# Fitting a minibinder to a bacterial esterase

This site on a bacterial esterase posed a mixed chemical problem. A binder had to cover exposed aromatic and aliphatic side chains, replace the hydrogen bonds that nearby polar groups made with water, and accommodate charges of both signs.

Target sequence: MILYIHGFASSGLGAKAKAVRDYFKEEAYAPSLSYVPDLAVDTLEQLARHCRRREEPLHLIGSSLGGFYALYLAERYGCKAVLINPSLRPWTTLAAHTGTGTNYYDGARFEWTPRHVESLKKYRIDTPSHPERILLMLQTGDEVLDYRQALELLPDSPRILEEGGSHSFEGFERHLPKIAGFFSSDHQCNVL

Starting minibinder, 92 residues: MDKGDEIEIIPPYADEKYVYFIILLRVKGRNKAFNARMLRSDVPDTPEAIKKEKEEVAKIAYEKVKNGEDLGYEPLVYTKELGLRRLSEVLN

Co-folded model of the target and the binder:
């Protein structure tokens, strides 16, 4: 399974989720997750346990807040993750969004609370056990997040760093072959 | 259900209007995964009735995929009135 994990107030219907489904076909799944962090993580963990029980590989692609969840799952379940403009300390930025929010794709209203913000800290990863399993994809033109934070928090992880672009990661689709190559490198007999 | 085919349900959450769940299918050796939702008002508000209805919705999705229907990648919405539809087919 190639699991795409969307960001805050988003869904599995976004442009990057579509690009992942179009490229990976039947291997790809882009769930629409609850805005409640504990419910989102519970869903993701059930999907990971499903793959483990069936001895099927799980690979993760996470954008923004979804990158935070992808890092957590990668550490807990020993899978590879690609993090796209990730928000690795999301409580620092999402505290400002407390109150009534609206999901961009279905118009559903939700209440984002300080308790939800605090609950994110349970899934914090300080130092991944296997930084080589985490690929950072960053654009320096990210207007929402400072890309340097991800470089400082994950100094030993491989990266694709592009000048310019935006938080949505402009031209994401052109990297899908590299993402596929990163996921498939484990079945080669390499000593690392 | 055909030999080697599988249905699994991931039961994550509900809001005031919908019960949300994930349908995982294995059909003729191929894996399919769907976000689904169903109206809470269509089913008694008991764990047993909700579980039974999720299983019925998952079986409907399975039969459609088994018969070669392409359900797409959109979230699926189930209602007693309309049956199983893509989210875009019921948004108006």
């Amino acid at each position: 399974m190639i699991l795409y994990i969307h960001g805050f107030a988003s869904s599995g219907l976004g442009a990057k989720a579509k690009a992942v489904r179009d490229y990976f076909k039947e291997e790809a799944y882009a769930p629409s997750l609850s805005y409640v962090p504990d419910l989102a993580v519970d869903t993701l963990e059930q999907l990971a346990r499903h793959c483990r029980r069936r001895e099927e590989p799980l690979h993760l692609i996470g954008s923004s807040l979804g990158g935070f969840y992808a890092l957590y799952l990668a550490e807990r379940y020993g899978c590879k993750a690609v993090l796209i403009n990730p928000s690795l300390r999301p409580w620092t930025t999402l505290a400002a969004h407390t109150g009534t929010g609206t999901n961009y794709y279905d118009g559903a209203r939700f209440e984002w609370t300080p308790r939800h913000v605090e609950s994110l800290k349970k899934y914090r990863i300080d130092t991944p056990s296997h930084p080589e399993r985490i690929l950072l994809m960053l654009q320096t033109g990210d207007e929402v997040l400072d890309y340097r934070q991800a470089l400082e928090l994950l100094p030993d992880s491989p990266r694709i760093l592009e000048e310019g672009g935006s938080h949505s990661f402009e031209g994401f689709e052109r990297h899908l072959p590299k993402i596929a190559g990163f996921f498939s490198s484990d079945h080669q007999c390499n000593v690392l | 259900m055909d030999k080697g085919d599988e249905i699994e349900i991931i039961p994550p959450y509900a809001d005031e209007k919908y019960v949300y769940f994930i349908i995982l299918l294995r059909v003729k050796g191929r894996n399919k995964a769907f976000n689904a939702r169903m109206l809470r008002s269509d089913v008694p508000d008991t764990p047993e009735a909700i579980k039974k209805e999720k299983e019925e919705v998952a079986k409907i999705a399975y039969e459609k995929v088994k018969n070669g229907e392409d359900l797409g990648y959109e979230p699926l919405v189930y209602t007693k009135e309309l049956g199983l539809r893509r989210l875009s087919e019921v948004l108006n």

All structures and binding effects described here were computed, and none was measured. Each design was made from the best one so far, called the parent.

## Design 1: Asn22, Tyr31 and Trp73

The binder received asparagine in place of Ile22, tyrosine in place of Asn31 and tryptophan in place of Tyr73. On strand 2, Ile22 had rested against target Tyr29 and Leu47. Asn31, on strand 3, had grazed target Glu26 and Glu56, and loop residue Tyr73 had leaned on target Arg21.

All told, the variant was predicted to bind more weakly and was dropped. It could not be placed reliably, but losing a hydrophobic side chain at position 22 was a plausible cost.

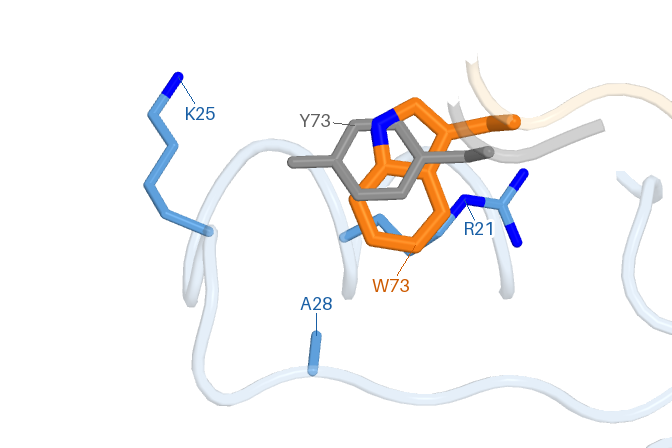
Tryptophan (orange) in place of Tyr73 (gray), with target Arg21, Lys25 and Ala28 in blue. The close-ups each come from a single predicted structure, whose polar contacts are dashed; the discussion ignores those that don't recur across predictions.

## Design 2: Tyr34, Asn73 and Glu75

Tyrosine went in place of Phe34, asparagine in place of Tyr73 and glutamate in place of Pro75. Phe34, on strand 3, had skimmed target Tyr29, while the two loop residues had lain against target Arg21 and Leu13, respectively.

Predicted association was strongly favored over the parent, and this design replaced it. Tyr34 and Asn73 kept the old contacts, and Glu75 only brushed target Leu13 and Ser32. The binder's unchanged Asn35 gained packing against target Tyr29 and a hydrogen bond to the target's Ala30 backbone, suggesting that the mutations together seated strand 3 better.

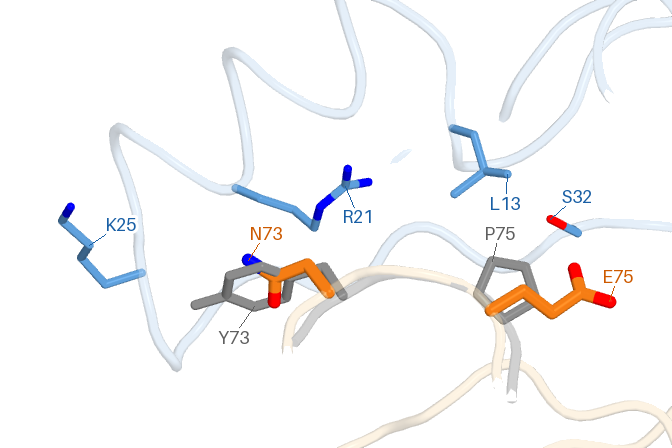
Asparagine in place of Tyr73 and glutamate in place of Pro75, near target Leu13, Arg21 and Ser32.

## Design 3: Lys30, Ala74 and Lys75

This design had lysine in place of Arg30, alanine in place of Glu74 and lysine in place of Glu75. Arg30, on strand 3, had formed a salt bridge with target Glu26, and both glutamates had grazed target Leu13.

Once these were introduced, the modelled interaction weakened sharply, and the parent stayed. No dependable structure emerged, although the more positive loop may have contributed.

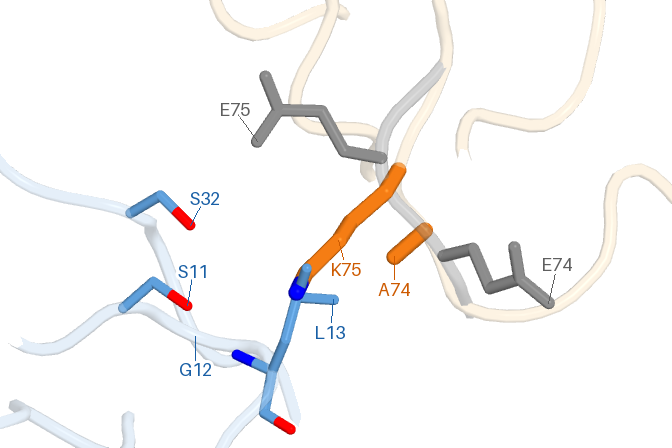
Alanine in place of Glu74 and lysine in place of Glu75, overlaid on the parent's pose near target Leu13 and Ser32.

## Design 4: Arg13 and Thr74

Arginine went in place of Tyr13, which had reached from strand 1 to target Ser34 and Leu39, and threonine in place of Glu74, beside target Leu13.

Overall, predicted binding was weaker, so neither was kept. Arg13 met target Ser34 and hydrogen-bonded to the target's Ser32 backbone, while Thr74 remained peripheral. Partly burying a charge may have cost more than the new bond repaid.

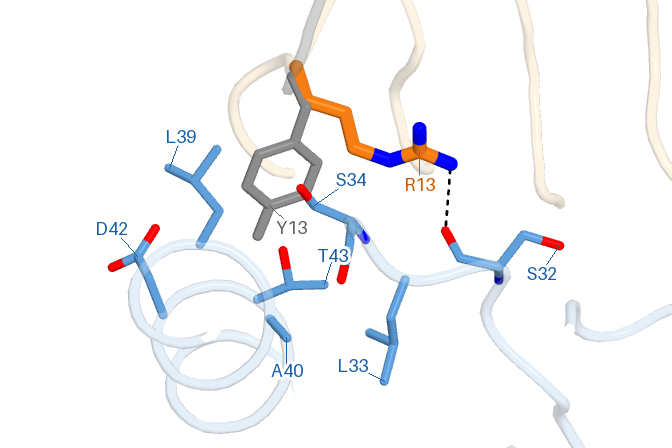
Arginine in place of Tyr13, near target Ser32, Ser34 and Leu39.

## Design 5: Phe8, Leu10 and Asn30

The mutations were phenylalanine in place of Glu8, leucine in place of Ile10 and asparagine in place of Arg30. On strand 1, Glu8 had bonded to target His50 and Arg53, and Ile10 had covered target Gln46 and Leu47. Arg30 had paired with target Glu26.

Computed association was heavily disfavored relative to the parent, which remained. The geometry was uncertain, but removing two salt-bridging residues together may have hurt.

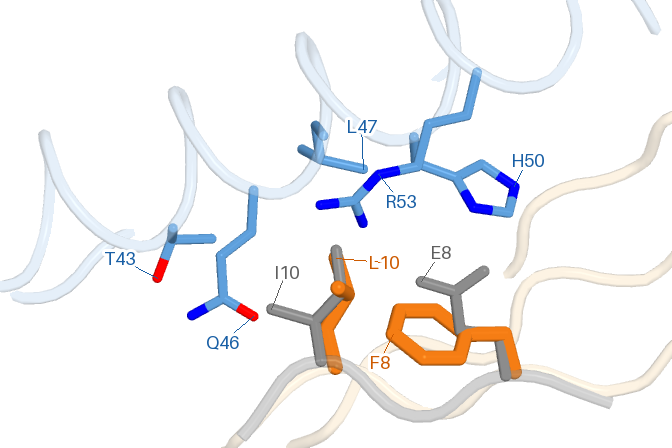
Phenylalanine in place of Glu8 and leucine in place of Ile10, near target Gln46, Leu47, His50 and Arg53.

## Design 6: Asp8, Phe34 and Asp74

Aspartate went in place of both Glu8 and Glu74, and phenylalanine in place of Tyr34. Glu8 had engaged target His50 and Arg53, whereas the others had only skimmed target Leu13 and Tyr29.

With these changes, the predicted interaction persisted essentially unaltered, and the parent was retained. Asp8 lay against target His50 and paired with target Arg54, apparently an even trade. The other two positions remained marginal.

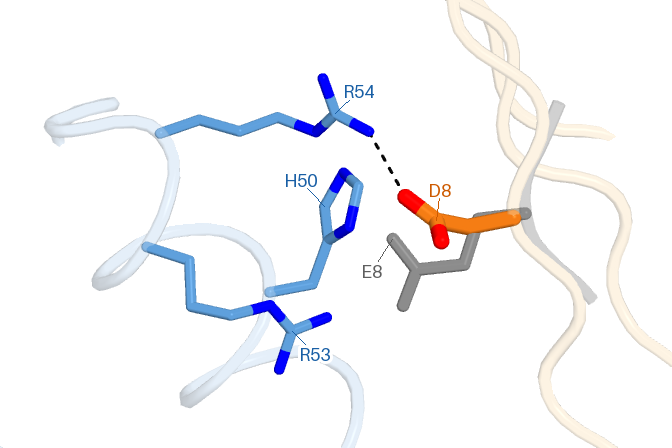
Aspartate in place of Glu8, near target His50, Arg53 and Arg54.

## Design 7: His33 and Thr74

Histidine went in place of Ala33, which had sat on strand 3 against target Tyr29, and threonine in place of Glu74, at the edge of target Leu13.

On balance, the variant was predicted to bind more strongly and became the parent. Both residues kept the same partners, so the contacts did not explain the gain, though a histidine ring could offer the tyrosine more surface.

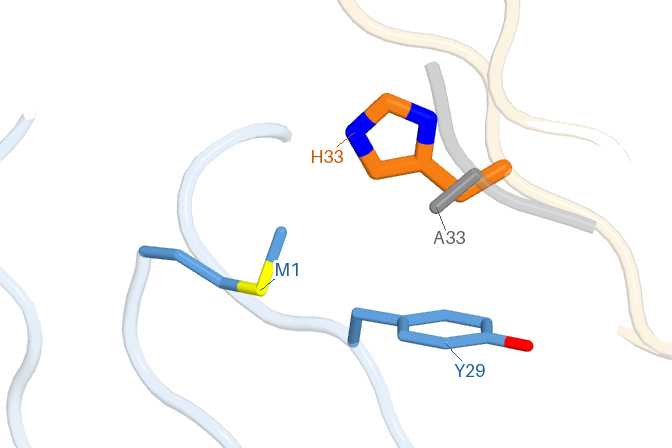
Histidine in place of Ala33, near target Met1 and Tyr29.

## Design 8: His73 and His75

The loop received histidine in place of both Asn73, which had touched target Arg21, and Glu75, which by then hydrogen-bonded to target Ser32.

For this binder, modelled association was disfavored, and the parent stood. His73 scarcely reached target Arg21, while His75 kept the hydrogen bond and met target Gly12 and Leu13. The looser arginine contact or the lost negative charge may have outweighed that added packing.

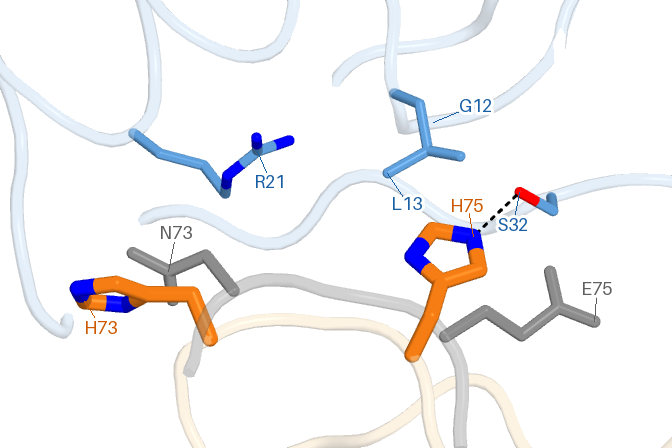
Histidine in place of Asn73 and Glu75, near target Gly12, Leu13, Arg21 and Ser32.

## Design 9: Thr11 and Gln13

Strand 1 took threonine in place of Pro11, which had rested on target Gln46, and glutamine in place of Tyr13, which had covered target Ser34 and Leu39.

Once both were introduced, the predicted interaction was about the same, and neither was carried forward. Thr11 made no lasting contact, but Gln13 hydrogen-bonded to target Ser34, perhaps offsetting the lost packing.

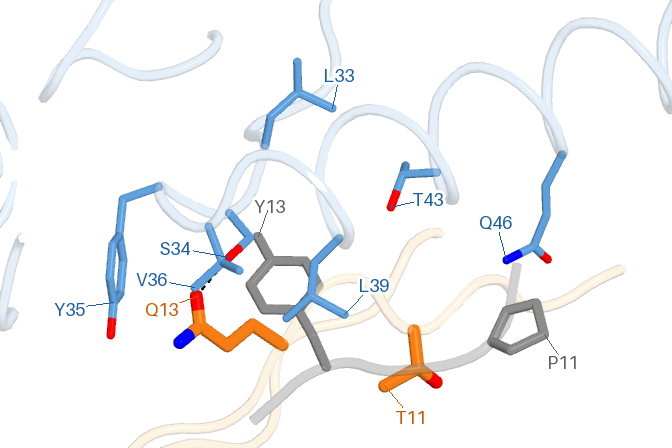
Threonine in place of Pro11 and glutamine in place of Tyr13, near target Ser34, Leu39 and Gln46.

## Design 10: Asp8 and Ser12

Aspartate went in place of Glu8, the partner of target His50 and Arg53, and serine in place of Pro12, a strand 1 residue with no consistent partner.

All told, this variant was predicted to bind more strongly and became the parent. Asp8 leaned on target His50, and Ser12 hydrogen-bonded to target Thr43. The binder's Pro11 backbone also bonded to target Gln46, and its Ile22 regained contact with target Leu47. Because Asp8 had appeared in the neutral design 6, serine seemed the likelier contributor, though it was not tested alone.

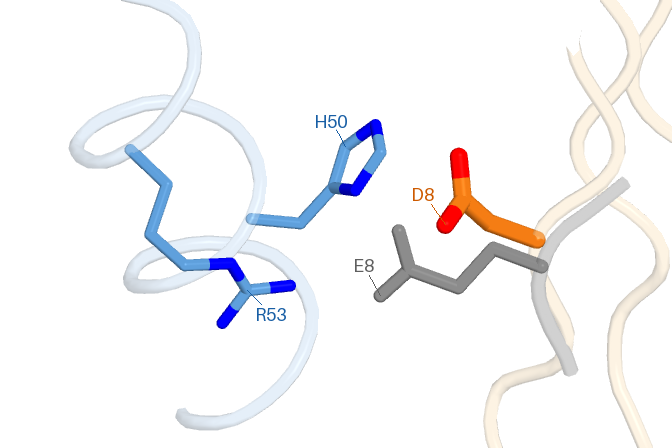
Aspartate in place of Glu8, near target His50 and Arg53.

## Design 11: Tyr11, Lys30 and Asp73

This design carried tyrosine in place of Pro11, lysine in place of Arg30 and aspartate in place of Asn73. The old residues had contacted target Gln46, Glu26 and Arg21, respectively.

Predicted association was on par with the parent, which was kept. Tyr11 preserved the backbone hydrogen bond. Lys30 lost the salt bridge to target Glu26 while Asp73 formed one with target Arg21, so the effects may have cancelled.

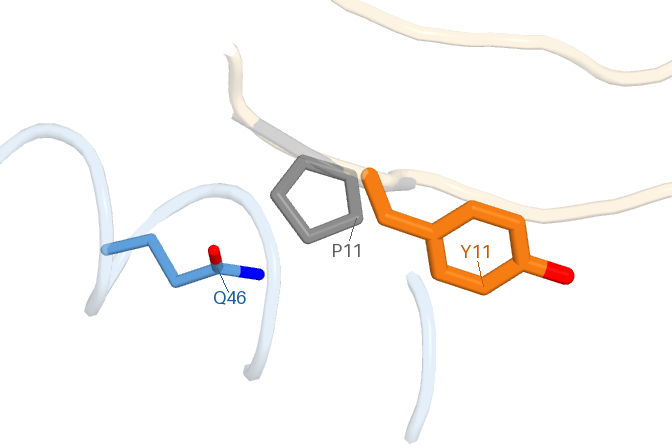
Tyrosine in place of Pro11, beside target Gln46.

## Design 12: Ser24 and Ala87

Serine went in place of Leu24, which had pressed from strand 2 against target Leu47 and His50, and alanine in place of Leu87, a helix 2 residue that had grazed target Leu13 and Asp106.

With both introduced, the computed interaction weakened greatly, and the design was discarded. Ser24 hydrogen-bonded to target His50 and Arg54 but left target Leu47, and Ala87 had no stable partner. The hydrogen bonds from binder Pro11 and Ser12 disappeared. Polar contacts apparently could not replace leucine's hydrophobic cover.

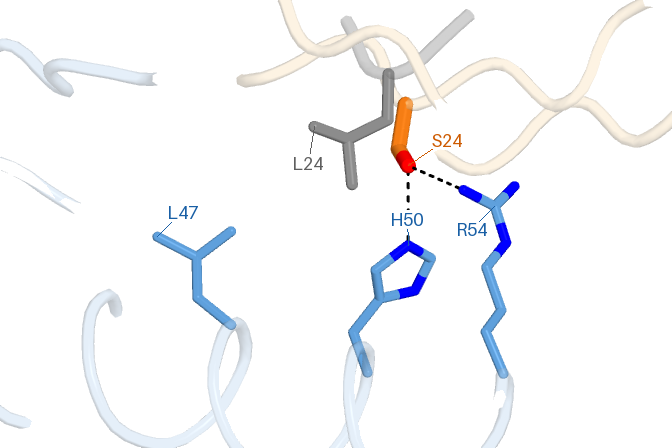
Serine in place of Leu24, near target Leu47, His50 and Arg54.

## Design 13: Asp26 and Val35

Aspartate went in place of Arg26, which had sat on strand 2 near the like-charged target Arg54, and valine in place of Asn35. That asparagine had hydrogen-bonded to the target at Tyr29 and the backbone of Ala30 and Ser32.

Overall, predicted binding was far weaker, and the parent stayed. No trustworthy complex emerged, but valine's side chain cannot hydrogen-bond, which probably outweighed any relief of repulsion.

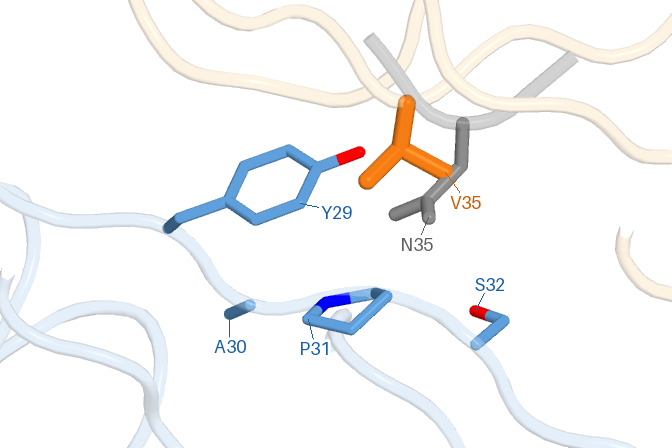
Valine in place of Asn35, near target Tyr29, Ala30, Pro31 and Ser32.

## Design 14: Glu8 and Ser22

Glutamate went in place of Asp8, which had touched target His50, and serine in place of Ile22, which had spanned target Tyr29 and Leu47.

Modelled association was strongly disfavored relative to the parent, and neither mutation was kept. Glu8 paired with target Arg53 again. Ser22 hydrogen-bonded to target Tyr29 but lost target Leu47, and binder Ser12 lost its hydrogen bond. Since earlier parents had carried Glu8, the small polar residue at position 22 was the likelier cause.

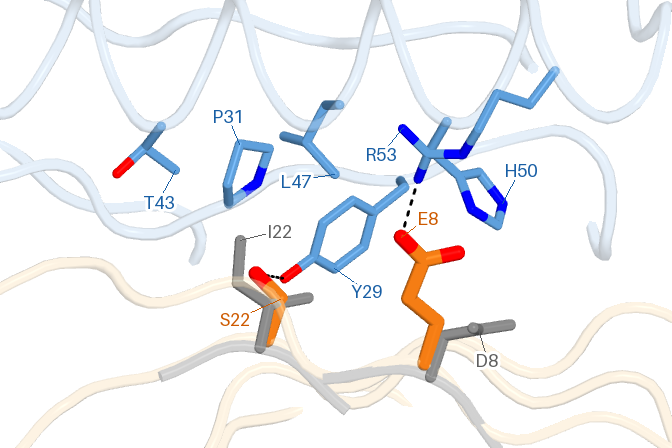
Glutamate in place of Asp8 and serine in place of Ile22, near target Tyr29, Leu47, His50 and Arg53.

## Design 15: Asp6 and Lys87

Aspartate went in place of Glu6, the strand 1 salt-bridge partner of target Arg54, and lysine in place of Leu87, which had brushed target Leu13 and Asp106.

Once these were introduced, the predicted interaction weakened, and the parent remained. Asp6 hardly reached target Arg54, Lys87 grazed target Leu13, and binder Pro11 and Ser12 lost their hydrogen bonds. Aspartate may have been too short to hold the strand in position.

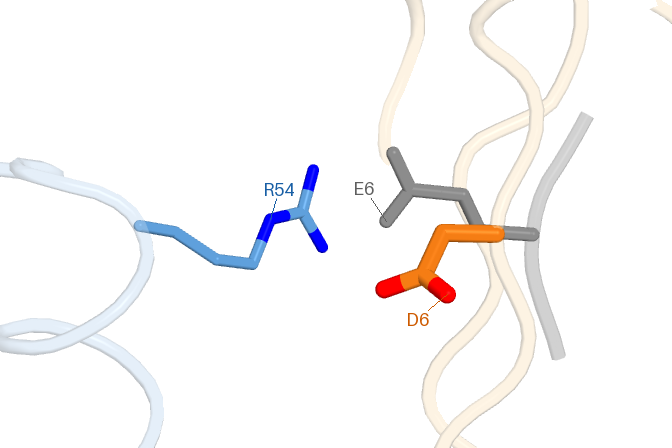
Aspartate in place of Glu6, beside target Arg54.

## Design 16: Met22, Met24 and Leu35

Methionine went in place of both Ile22 and Leu24, which together had covered target Tyr29, Leu47 and His50. Leucine went in place of Asn35, the hydrogen-bonding partner of target Tyr29, Ala30 and Ser32.

All told, the variant was predicted to bind far more weakly and was dropped. Met24 kept leucine's partners, Met22 shifted from target Tyr29 to Thr43, and Leu35 merely rested on target Ala30 and Pro31. Binder Arg37 also lost its salt bridge to target Asp106. As in design 13, the missing amide was a likely cause.

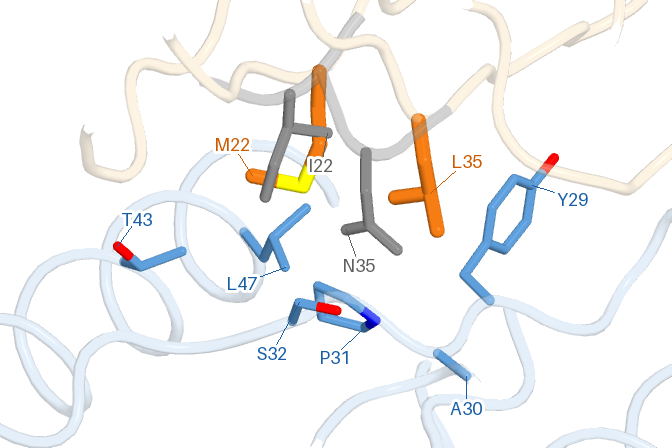
Methionine in place of Ile22 and leucine in place of Asn35, near target Tyr29, Ala30, Pro31, Thr43 and Leu47.

## What the target favored

Design 10 was the best overall, with a confidently modelled interface and far better predicted binding than the start. It carried Asp8, Ser12, His33, Tyr34, Asn73, Thr74 and Glu75.

Final sequence: MDKGDEIDIIPSYADEKYVYFIILLRVKGRNKHYNARMLRSDVPDTPEAIKKEKEEVAKIAYEKVKNGEDLGNTELVYTKELGLRRLSEVLN

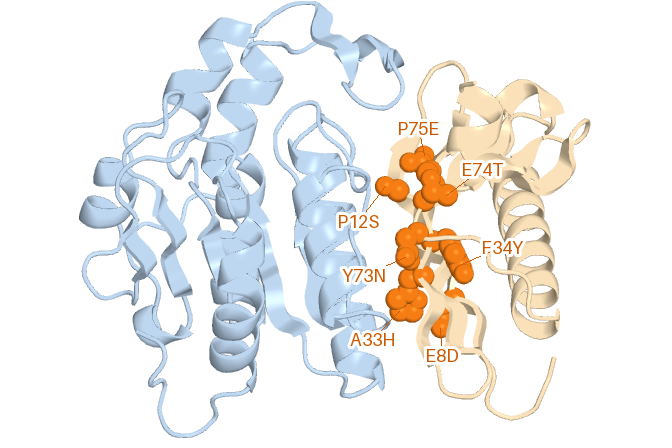
The final complex, with the target pale blue, the binder pale orange and side chains changed from the start as orange spheres.

Because mutations always came in groups, each position's role remained an inference. The predictions favored branched hydrophobic residues at binder positions 22 and 24, over target Tyr29, Leu47 and His50, and asparagine at 35 to bond with the target backbone. Around that center, they favored serine at 12 facing target Thr43, glutamate at 6 reaching target Arg54, histidine at 33 against target Tyr29, and a loop carrying Asn73 and Glu75.

Binder positions 11 and 34 appeared tolerant, and either acid served at 8. The predictions disfavored designs with small polar residues at 22 or 24, aliphatic residues at 35, a shorter acid at 6, phenylalanine at 8, arginine at 13, or lysine or histidine at 75.